Mutating a nanobody against acetaldehyde dehydrogenase

The starting design was a 120-residue nanobody modelled against a helix of acetaldehyde dehydrogenase and the loop that follows it. All effects on binding described here were predicted by computer, as were the structures, and none is a laboratory measurement.

Target sequence: MVDTVIATPEAEALIQRLIAQHGPVMFFLSGGCCEGSAPNCYPRGEFVVGPADILLGQIAASPFYISRSQYEFSKHTQLIIDVVPGRGGMFSLEGPEGYSFHLRSRLFTDEEIAELFP

Starting nanobody: EVQLLESGGGEVQPGGSLRLSCAASGFTVDSDPMSWYRQAPGKQREWVSVINDKGSAYYAESVKGRFTISRDNAKNTLYLQMSSLRAEDTAVYYCAKIDTGPVPSSYTYWGQGTLVTVKP

Predicted complex (target, then binder):
């Protein structure tokens, strides 16, 4: 099974803390224009996932959604969610903790591509 | 050293009840958020419940109203009271300590798990 999105141990720790403070959460990555775009973390039920948005997978037992445009841009890469010091995105839950989620990626191998896109 | 030991799992009929315990050592059970997770064979780990250091509790929608998380500070033990059990609740249940320190050095501590089987 090839994971399309994963989290670093540091990101997982932050997500678990956010769940303890806010209850269930979710992630959304929209089509960012620039390298280093970041997913936003919202309380579940507060963000409305659009009909074109794609459930990419889970990180830290929380659903990770992506816009269609960003998916078409990144579908051949594994998304890796990290955390850095920062203020987070506007309305994203991690900012008050003094951190920001940070997107990294790697290209899938040929074997992984064959499994994902037979 | 932080250690977590789950117990109280077993076989139960649908509609039955069980109380899971998580004995903690190396820290006080009310100093950090404490959580329950579960994992059924062949499935991803699923979050079940959390109680934070302020005493607020949250639950996954699938267990809300049936499960109650609590802790006993005198015994340094976390509990999960499960009632109205269903076949889909069958899983290995894990207790977890959520670190509140700086994120780069944060570490989630996991127990070994206790198996809950709800027989058809």
């Amino acid at each position: 099974m090839v994971d399309t999105v994963i989290a670093t141990p540091e990101a997982e720790a932050l997500i678990q803390r956010l769940i303890a403070q806010h209850g269930p959460v979710m992630f959304f990555l929209s089509g960012g224009c620039c390298e280093g775009s970041a997913p936003n973390c919202y309380p579940r039920g507060e963000f409305v996932v659009g009909p074109a948005d794609i459930l990419l997978g889970q990180i830290a037992a929380s659903p990770f959604y992506i816009s269609r445009s960003q998916y078409e841009f990144s579908k051949h890469t594994q998304l890796i969610i990290d955390v850095v010091p920062g203020r987070g995105g506007m309305f994203s839950l991690e900012g008050p903790e003094g951190y920001s989620f940070h997107l990294r990626s790697r290209l899938f191998t040929d074997e992984e591509i064959a499994e994902l896109f037979p | 050293e932080v250690q977590l030991l789950e117990s109280g799992g077993g076989e139960v009929q649908p509609g039955g009840s069980l109380r899971l315990s998580c004995a903690a050592s190396g820290f006080t059970v009310d100093s950090d958020p404490m959580s329950w997770y579960r994992q059924a064979p062949g499935k991803q780990r699923e979050w079940v419940s959390v109680i934070n250091d302020k005493g607020s509790a949250y639950y996954a929608e699938s267990v809300k109203g049936r499960f109650t998380i609590s802790r006993d500070n005198a015994k340094n033990t976390l509990y999960l009271q499960m009632s109205s059990l269903r076949a889909e609740d069958t899983a290995v249940y894990y207790c977890a300590k959520i670190d509140t320190g700086p994120v780069p050095s944060s570490y989630t501590y996991w127990g070994q798990g206790t198996l809950v089987t709800v027989k058809p």

Residues are numbered sequentially along each chain, without an antibody numbering scheme. The binder's CDR3 lay along the helix, where I98 and T108 met target Q16, and D99, G101 and S106 formed hydrogen bonds with target R17. At the end of the helix, binder P33, V50 and N52 gathered around target A20, while binder W47 and Y58 covered the adjoining loop. Each round compared a single mutation with the reference, meaning the best design so far, which at first was the starting design.

In round 1, P102Y in CDR3 was predicted to be harmful. The proline had only grazed target R17 and Y99, yet with tyrosine there the nanobody could not be placed with confidence. Proline restricts the backbone, so it may have mattered more for the shape of the loop than for direct contact.

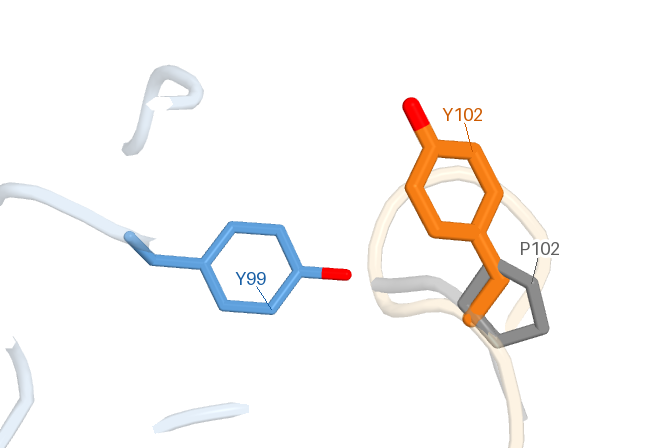
P102Y beside target Y99, with the old side chain in gray, the new one in orange and the target's residues in blue. Only one of the repeated predictions is pictured each time, with dashes for its possible hydrogen bonds; a bond that most other predictions lack is treated as absent in the text.

Round 2 tried N52D in CDR2, which was predicted to be very harmful. The asparagine had formed a hydrogen bond with the backbone of target A20, and the variant had no reliable pose. Aspartate is almost the same shape but lacks the amide that donates a hydrogen bond. Its negative charge probably also sat poorly near the carbonyl oxygens exposed at the end of a helix.

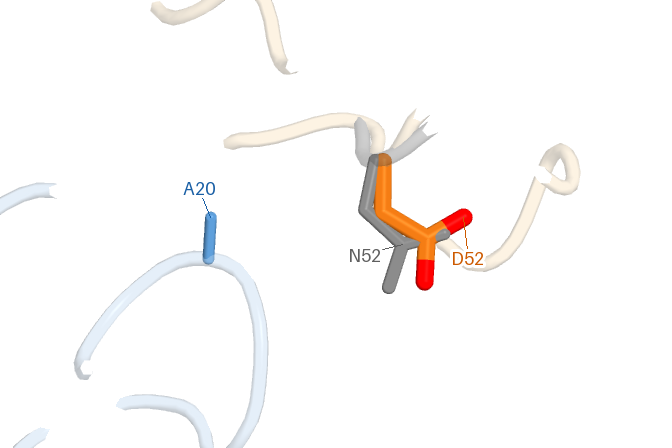
N52D overlaid on the reference pose, with target A20.

Y59H, in round 3, was predicted to be harmless. Both rings only brushed target P24 from CDR2. Binder P104 lost its packing against target Y99 at no evident cost, but nothing improved and the mutation was not kept.

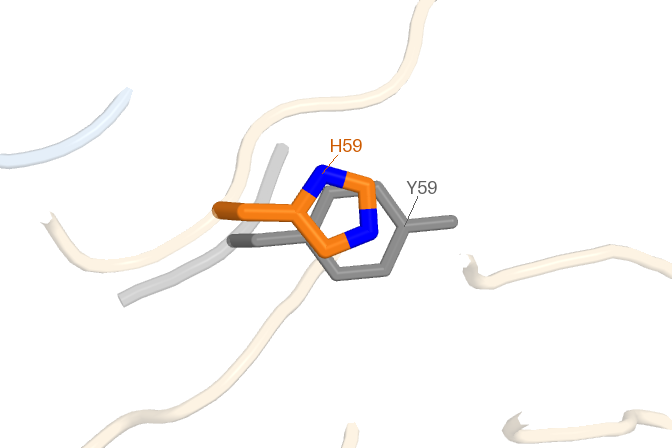
Y59H, with no target residue near enough to draw.

Round 4 brought V103H in CDR3, and it was predicted to be helpful. The valine had packed against target E10, L14 and Y99, with a backbone hydrogen bond to that tyrosine. Histidine only skimmed target R17 and Y99, while binder Y107 gained packing against target P9 and a hydrogen bond to target E10. The loop may have settled differently, although this exchange of contacts does not clearly explain the gain. The V103H variant became the reference.

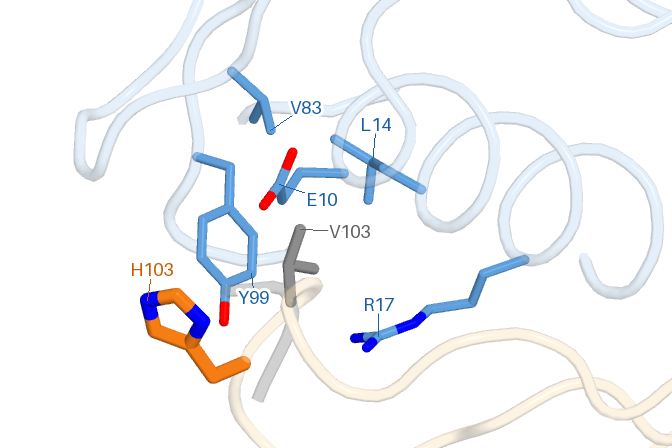
V103H among target E10, L14, R17, V83 and Y99.

In round 5, T108Y was predicted to be strongly harmful. This threonine, late in CDR3, had been hydrogen bonded to target Q16, and no dependable complex emerged with tyrosine. Both residues carry a hydroxyl, but tyrosine holds it much farther from the backbone, probably too far to make the same bond.

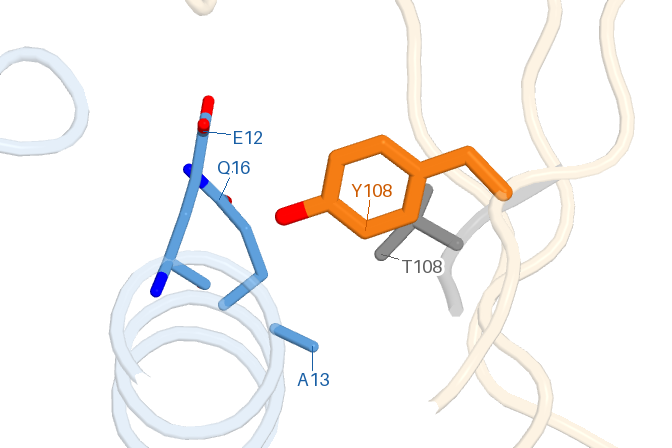
T108Y facing target E12, A13 and Q16.

The CDR2 mutation of round 6, A57I, was predicted to be helpful. Neither residue made steady contact with the target. Elsewhere, binder I98 gained packing against target A20, and binder Y107 lost its recently acquired contacts with target P9 and E10. The benefit was presumably indirect, perhaps because a branched side chain steadied CDR2. The reference now carried V103H and A57I.

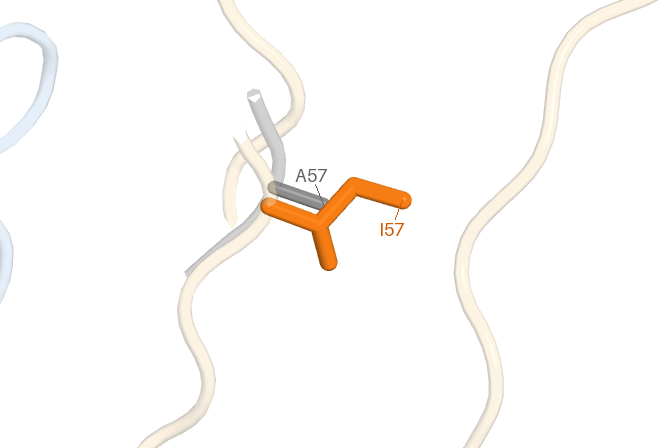
A57I, with no target residue within drawing range.

Round 7 tested P33L in CDR1, a mutation predicted to be very harmful. The proline had rested against target A20, and leucine left the binding pose uncertain. A compact ring can approach a small alanine closely, whereas the longer leucine may have crowded the helix or loosened the loop.

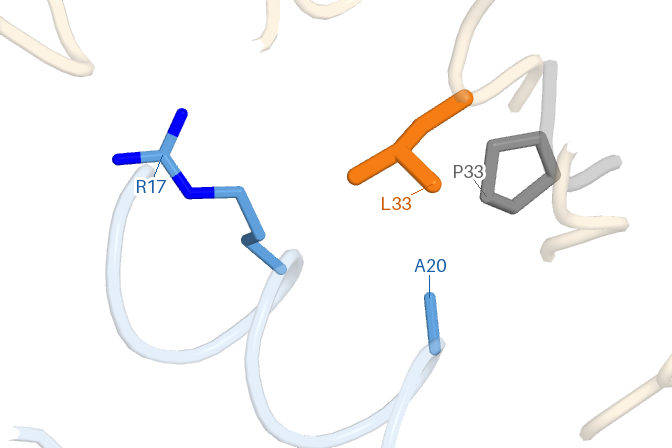
P33L next to target R17 and A20.

I98Y, in round 8, was predicted to be severely harmful. From the base of CDR3, the isoleucine had packed against target Q16, R17 and A20, spanning a turn of the helix. The tyrosine variant could not be positioned reliably, which suggests that a long aromatic side chain did not fit this central spot.

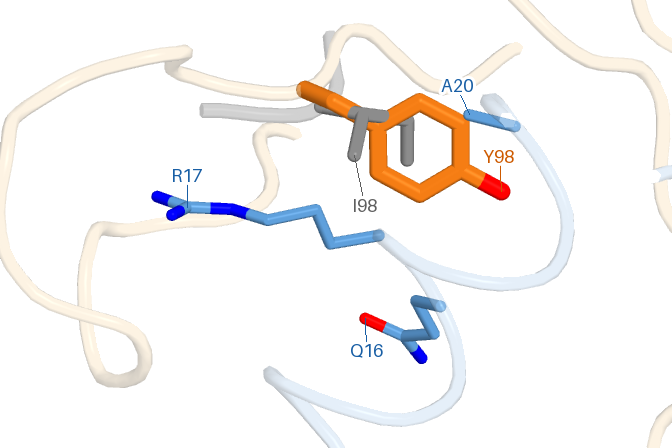
I98Y against target Q16, R17 and A20.

Round 9 repeated T108Y, now with A57I present, and it was again predicted to be strongly harmful. The threonine had still been bonded to target Q16, and replacing it once more left no trustworthy pose. The change in CDR2 had evidently not made the ring acceptable.

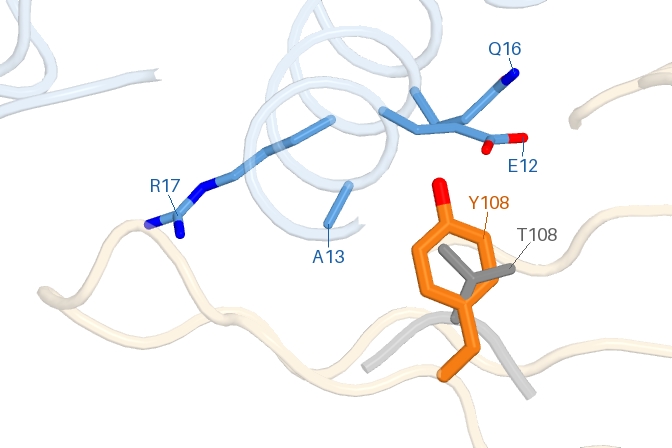
T108Y with target E12, A13, Q16 and R17.

In round 10, N52Y was predicted to be very harmful. With the asparagine that bonded to the backbone of target A20 gone, the nanobody had no well-defined placement. Bulk may have contributed, but the small aspartate had also fared badly, so loss of the precisely placed amide is the simpler explanation for both.

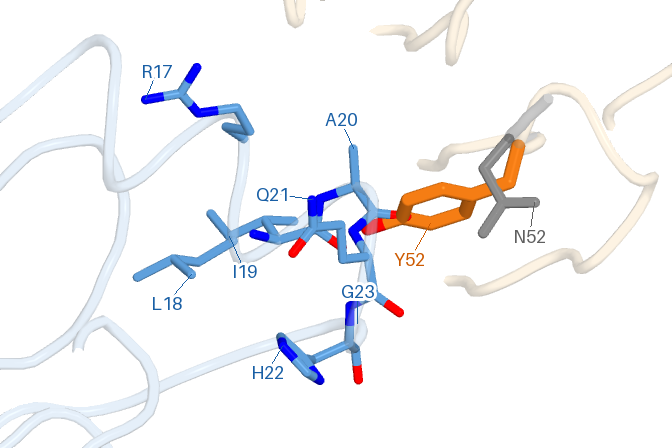
N52Y overlaid on the reference pose, with target residues R17 through G23.

Round 11 introduced T100K in CDR3, which was predicted to be harmless. Threonine and lysine each made only glancing contact with target R17. A positive charge near arginine might have been costly, but the flexible lysine could probably point toward solvent. The reference stayed as it was.

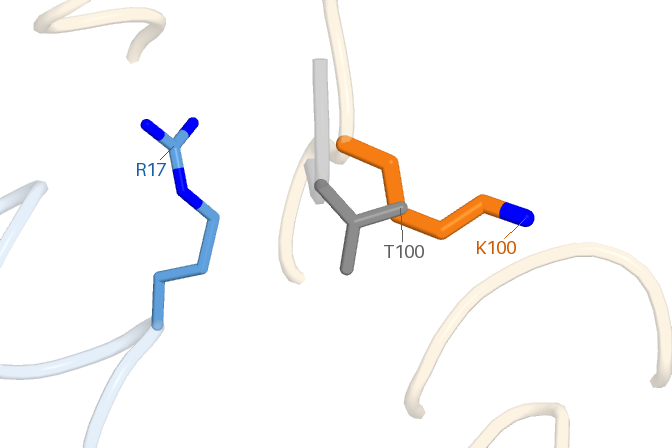
T100K near target R17.

Y58G, the mutation of round 12, was predicted to be highly harmful. This CDR2 tyrosine had lain against target H22 and G23, where the helix gives way to a loop, and the glycine variant yielded no convincing pose. A target glycine leaves its backbone open to a flat ring. Removing the binder's side chain gave up that packing and may also have made CDR2 more flexible.

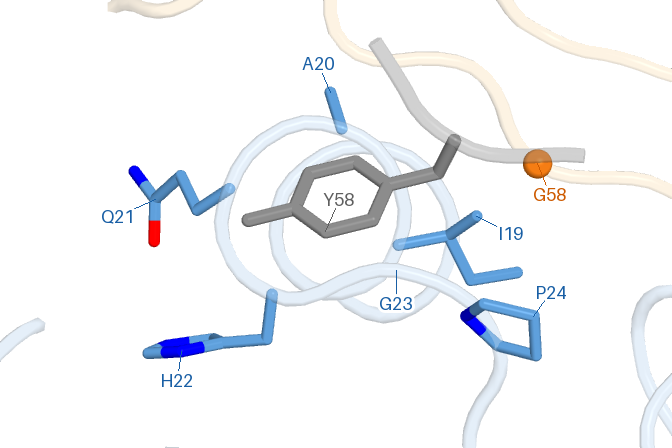
Y58G beside target residues I19 through P24.

In round 13, T100P was predicted to be harmless. Proline, like threonine, scarcely reached target R17. The backbone of binder H103 gained a hydrogen bond to that arginine and binder P104 packed against target V83, yet the design ranked about the same and was not carried forward. Extra contacts in a model do not necessarily make a better design.

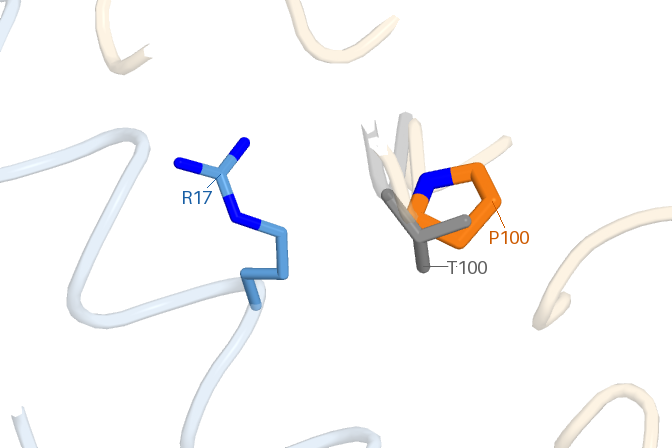
T100P near target R17.

Round 14 tried T108L, and it was predicted to be very harmful. Leucine packed against target E12 and Q16 but could not supply the threonine's hydrogen bond to target Q16. Binder Y37 took up both packing and a hydrogen bond with that glutamine, while binder I98 lost its packing against target A20. Together with the tyrosine results, this suggests that position 108 needed a small polar side chain, and that larger ones disturbed the fit around it.

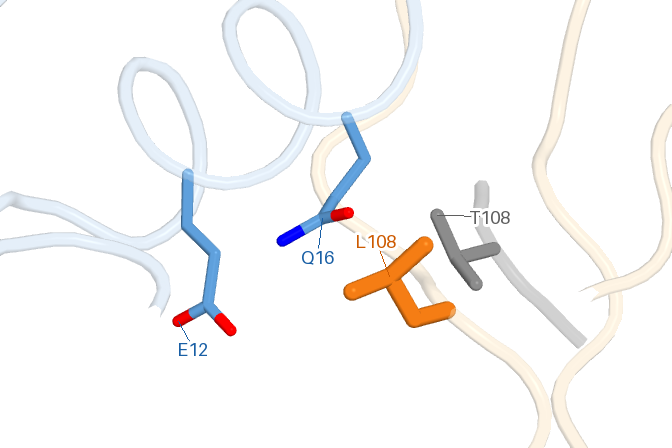
T108L facing target E12 and Q16.

I98D was predicted to be severely harmful in round 15. It replaced the hydrophobic side chain that lay across target Q16, R17 and A20 with a short, charged one, and no reliable complex was obtained. The nearby arginine might seem to invite an acid, but stripping water from a carboxylate in a packed site probably cost more than any charge pairing could repay.

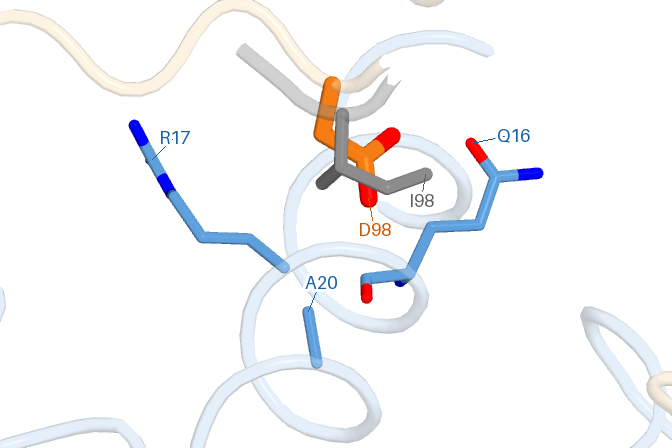
I98D overlaid on the reference pose, with target Q16, R17 and A20.

In round 16, Y107P in CDR3 was predicted to be helpful. The tyrosine no longer had a steady contact with the target, and proline made none either. However, binder D99 gained a salt bridge with target R17, and binder framework residue Q44 gained packing against target Q58. Proline may have held CDR3 in a shape that presented the aspartate better. Y107P joined V103H and A57I in the reference.

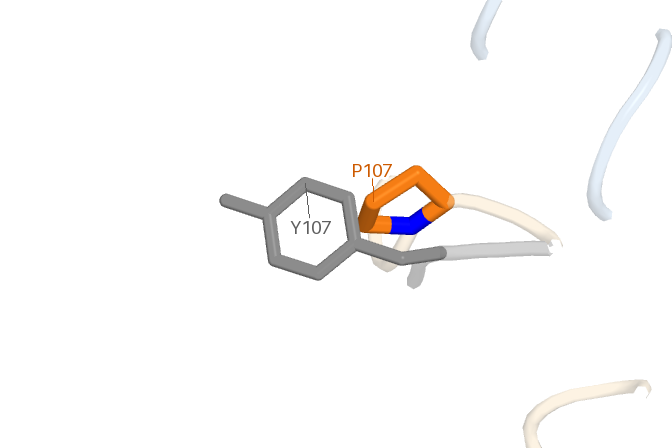
Y107P, with no target residue close enough to show.

Round 17 tested H103K, which was predicted to be harmless. Histidine had lightly touched target R17 and Y99, and lysine grazed only the arginine. The similar result suggests that the earlier gain at this position did not depend on anything unique to the histidine ring. The reference kept its histidine.

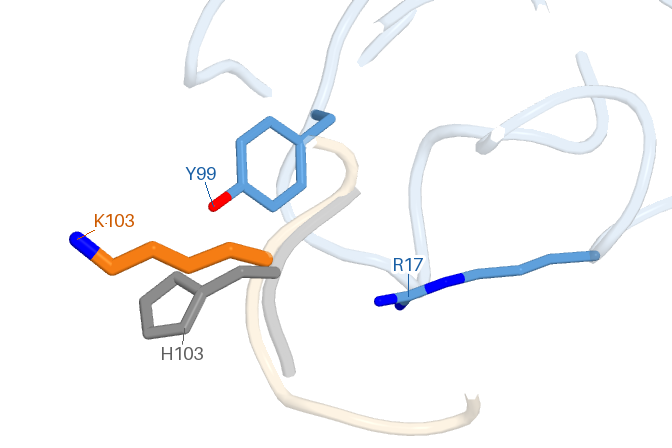
H103K with target R17 and Y99.

The binder mutation Y58Q, in round 18, was predicted to be highly harmful. Without the ring that had covered target H22 and G23, the pose became uncertain. Glutamine offers length and hydrogen-bonding groups, yet it fared badly as glycine had, pointing to the broad aromatic surface as the likely requirement.

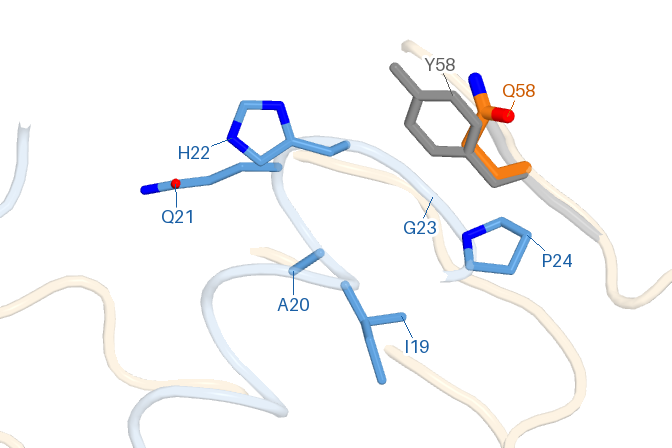
Binder Y58Q overlaid on the reference pose, with target residues I19 through P24.

In round 19, I98Q was predicted to be very harmful. Glutamine still packed against target Q16 and A20 but no longer against target R17. The salt bridge from binder D99 to that arginine disappeared, as did the hydrogen bond and packing between binder Q44 and target Q58. Since aromatic, acidic and neutral polar replacements had all done poorly, isoleucine's compact hydrophobic shape probably helped seat the wider interface.

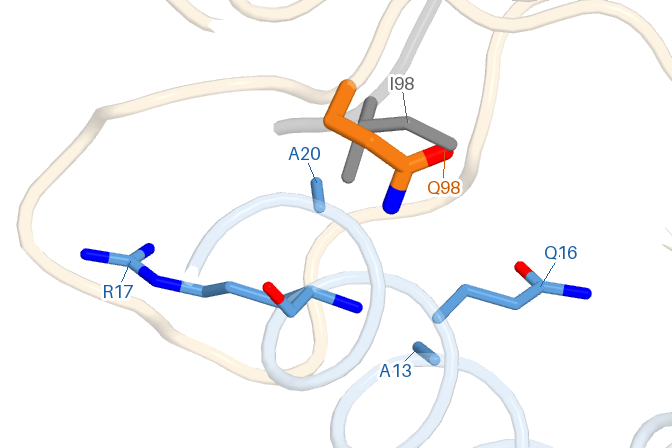
I98Q among target A13, Q16, R17 and A20.

The best design overall carried A57I, V103H and Y107P. It ranked far above the starting design, and its interface was predicted with confidence.

Final nanobody: EVQLLESGGGEVQPGGSLRLSCAASGFTVDSDPMSWYRQAPGKQREWVSVINDKGSIYYAESVKGRFTISRDNAKNTLYLQMSSLRAEDTAVYYCAKIDTGPHPSSPTYWGQGTLVTVKP

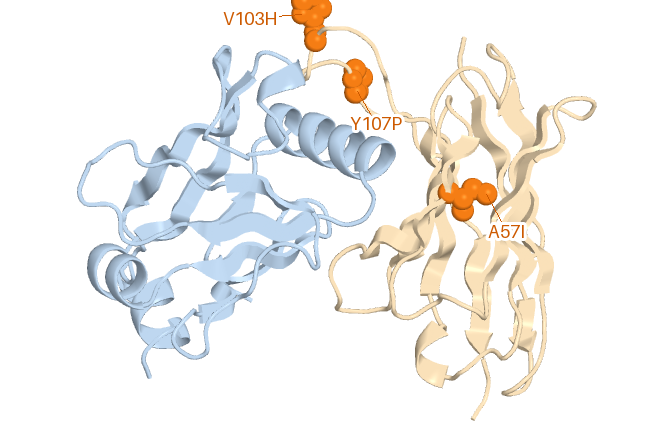
The whole final complex, with the target in pale blue, the binder in pale orange and the side chains changed by A57I, V103H and Y107P as orange spheres.

Against this target, the predictions favor a binder that fits closely around Q16, R17 and A20 of the target helix. At the centre, they favor a branched hydrophobic residue at binder position 98, a small hydrogen-bonding threonine at 108 for target Q16, and an aspartate at 99 placed to pair with target R17. At the end of the helix, they favor a compact proline at binder position 33, an asparagine at 52 for the backbone of target A20, and an aromatic ring at 58 over target H22 and G23. The framework also contributed in the final model, including binder W47 against target I19 and P24 and binder Q44 against target Q58, although these positions were never varied.

The changes to avoid, according to the predictions, are added bulk at binder positions 33, 52, 98 and 108, an acid at 52, a polar or charged residue at 98, loss of the ring at 58, and tyrosine in place of the proline at 102. Binder positions 59 and 100 tolerated the replacements tried. The favored changes were isoleucine at 57, histidine at 103 (with lysine about as good) and proline at 107, all of which touched the target little or not at all. The predictions thus favor keeping the side chains that grip the target around Q16 to G23 and adjusting the loop residues that probably hold them in place.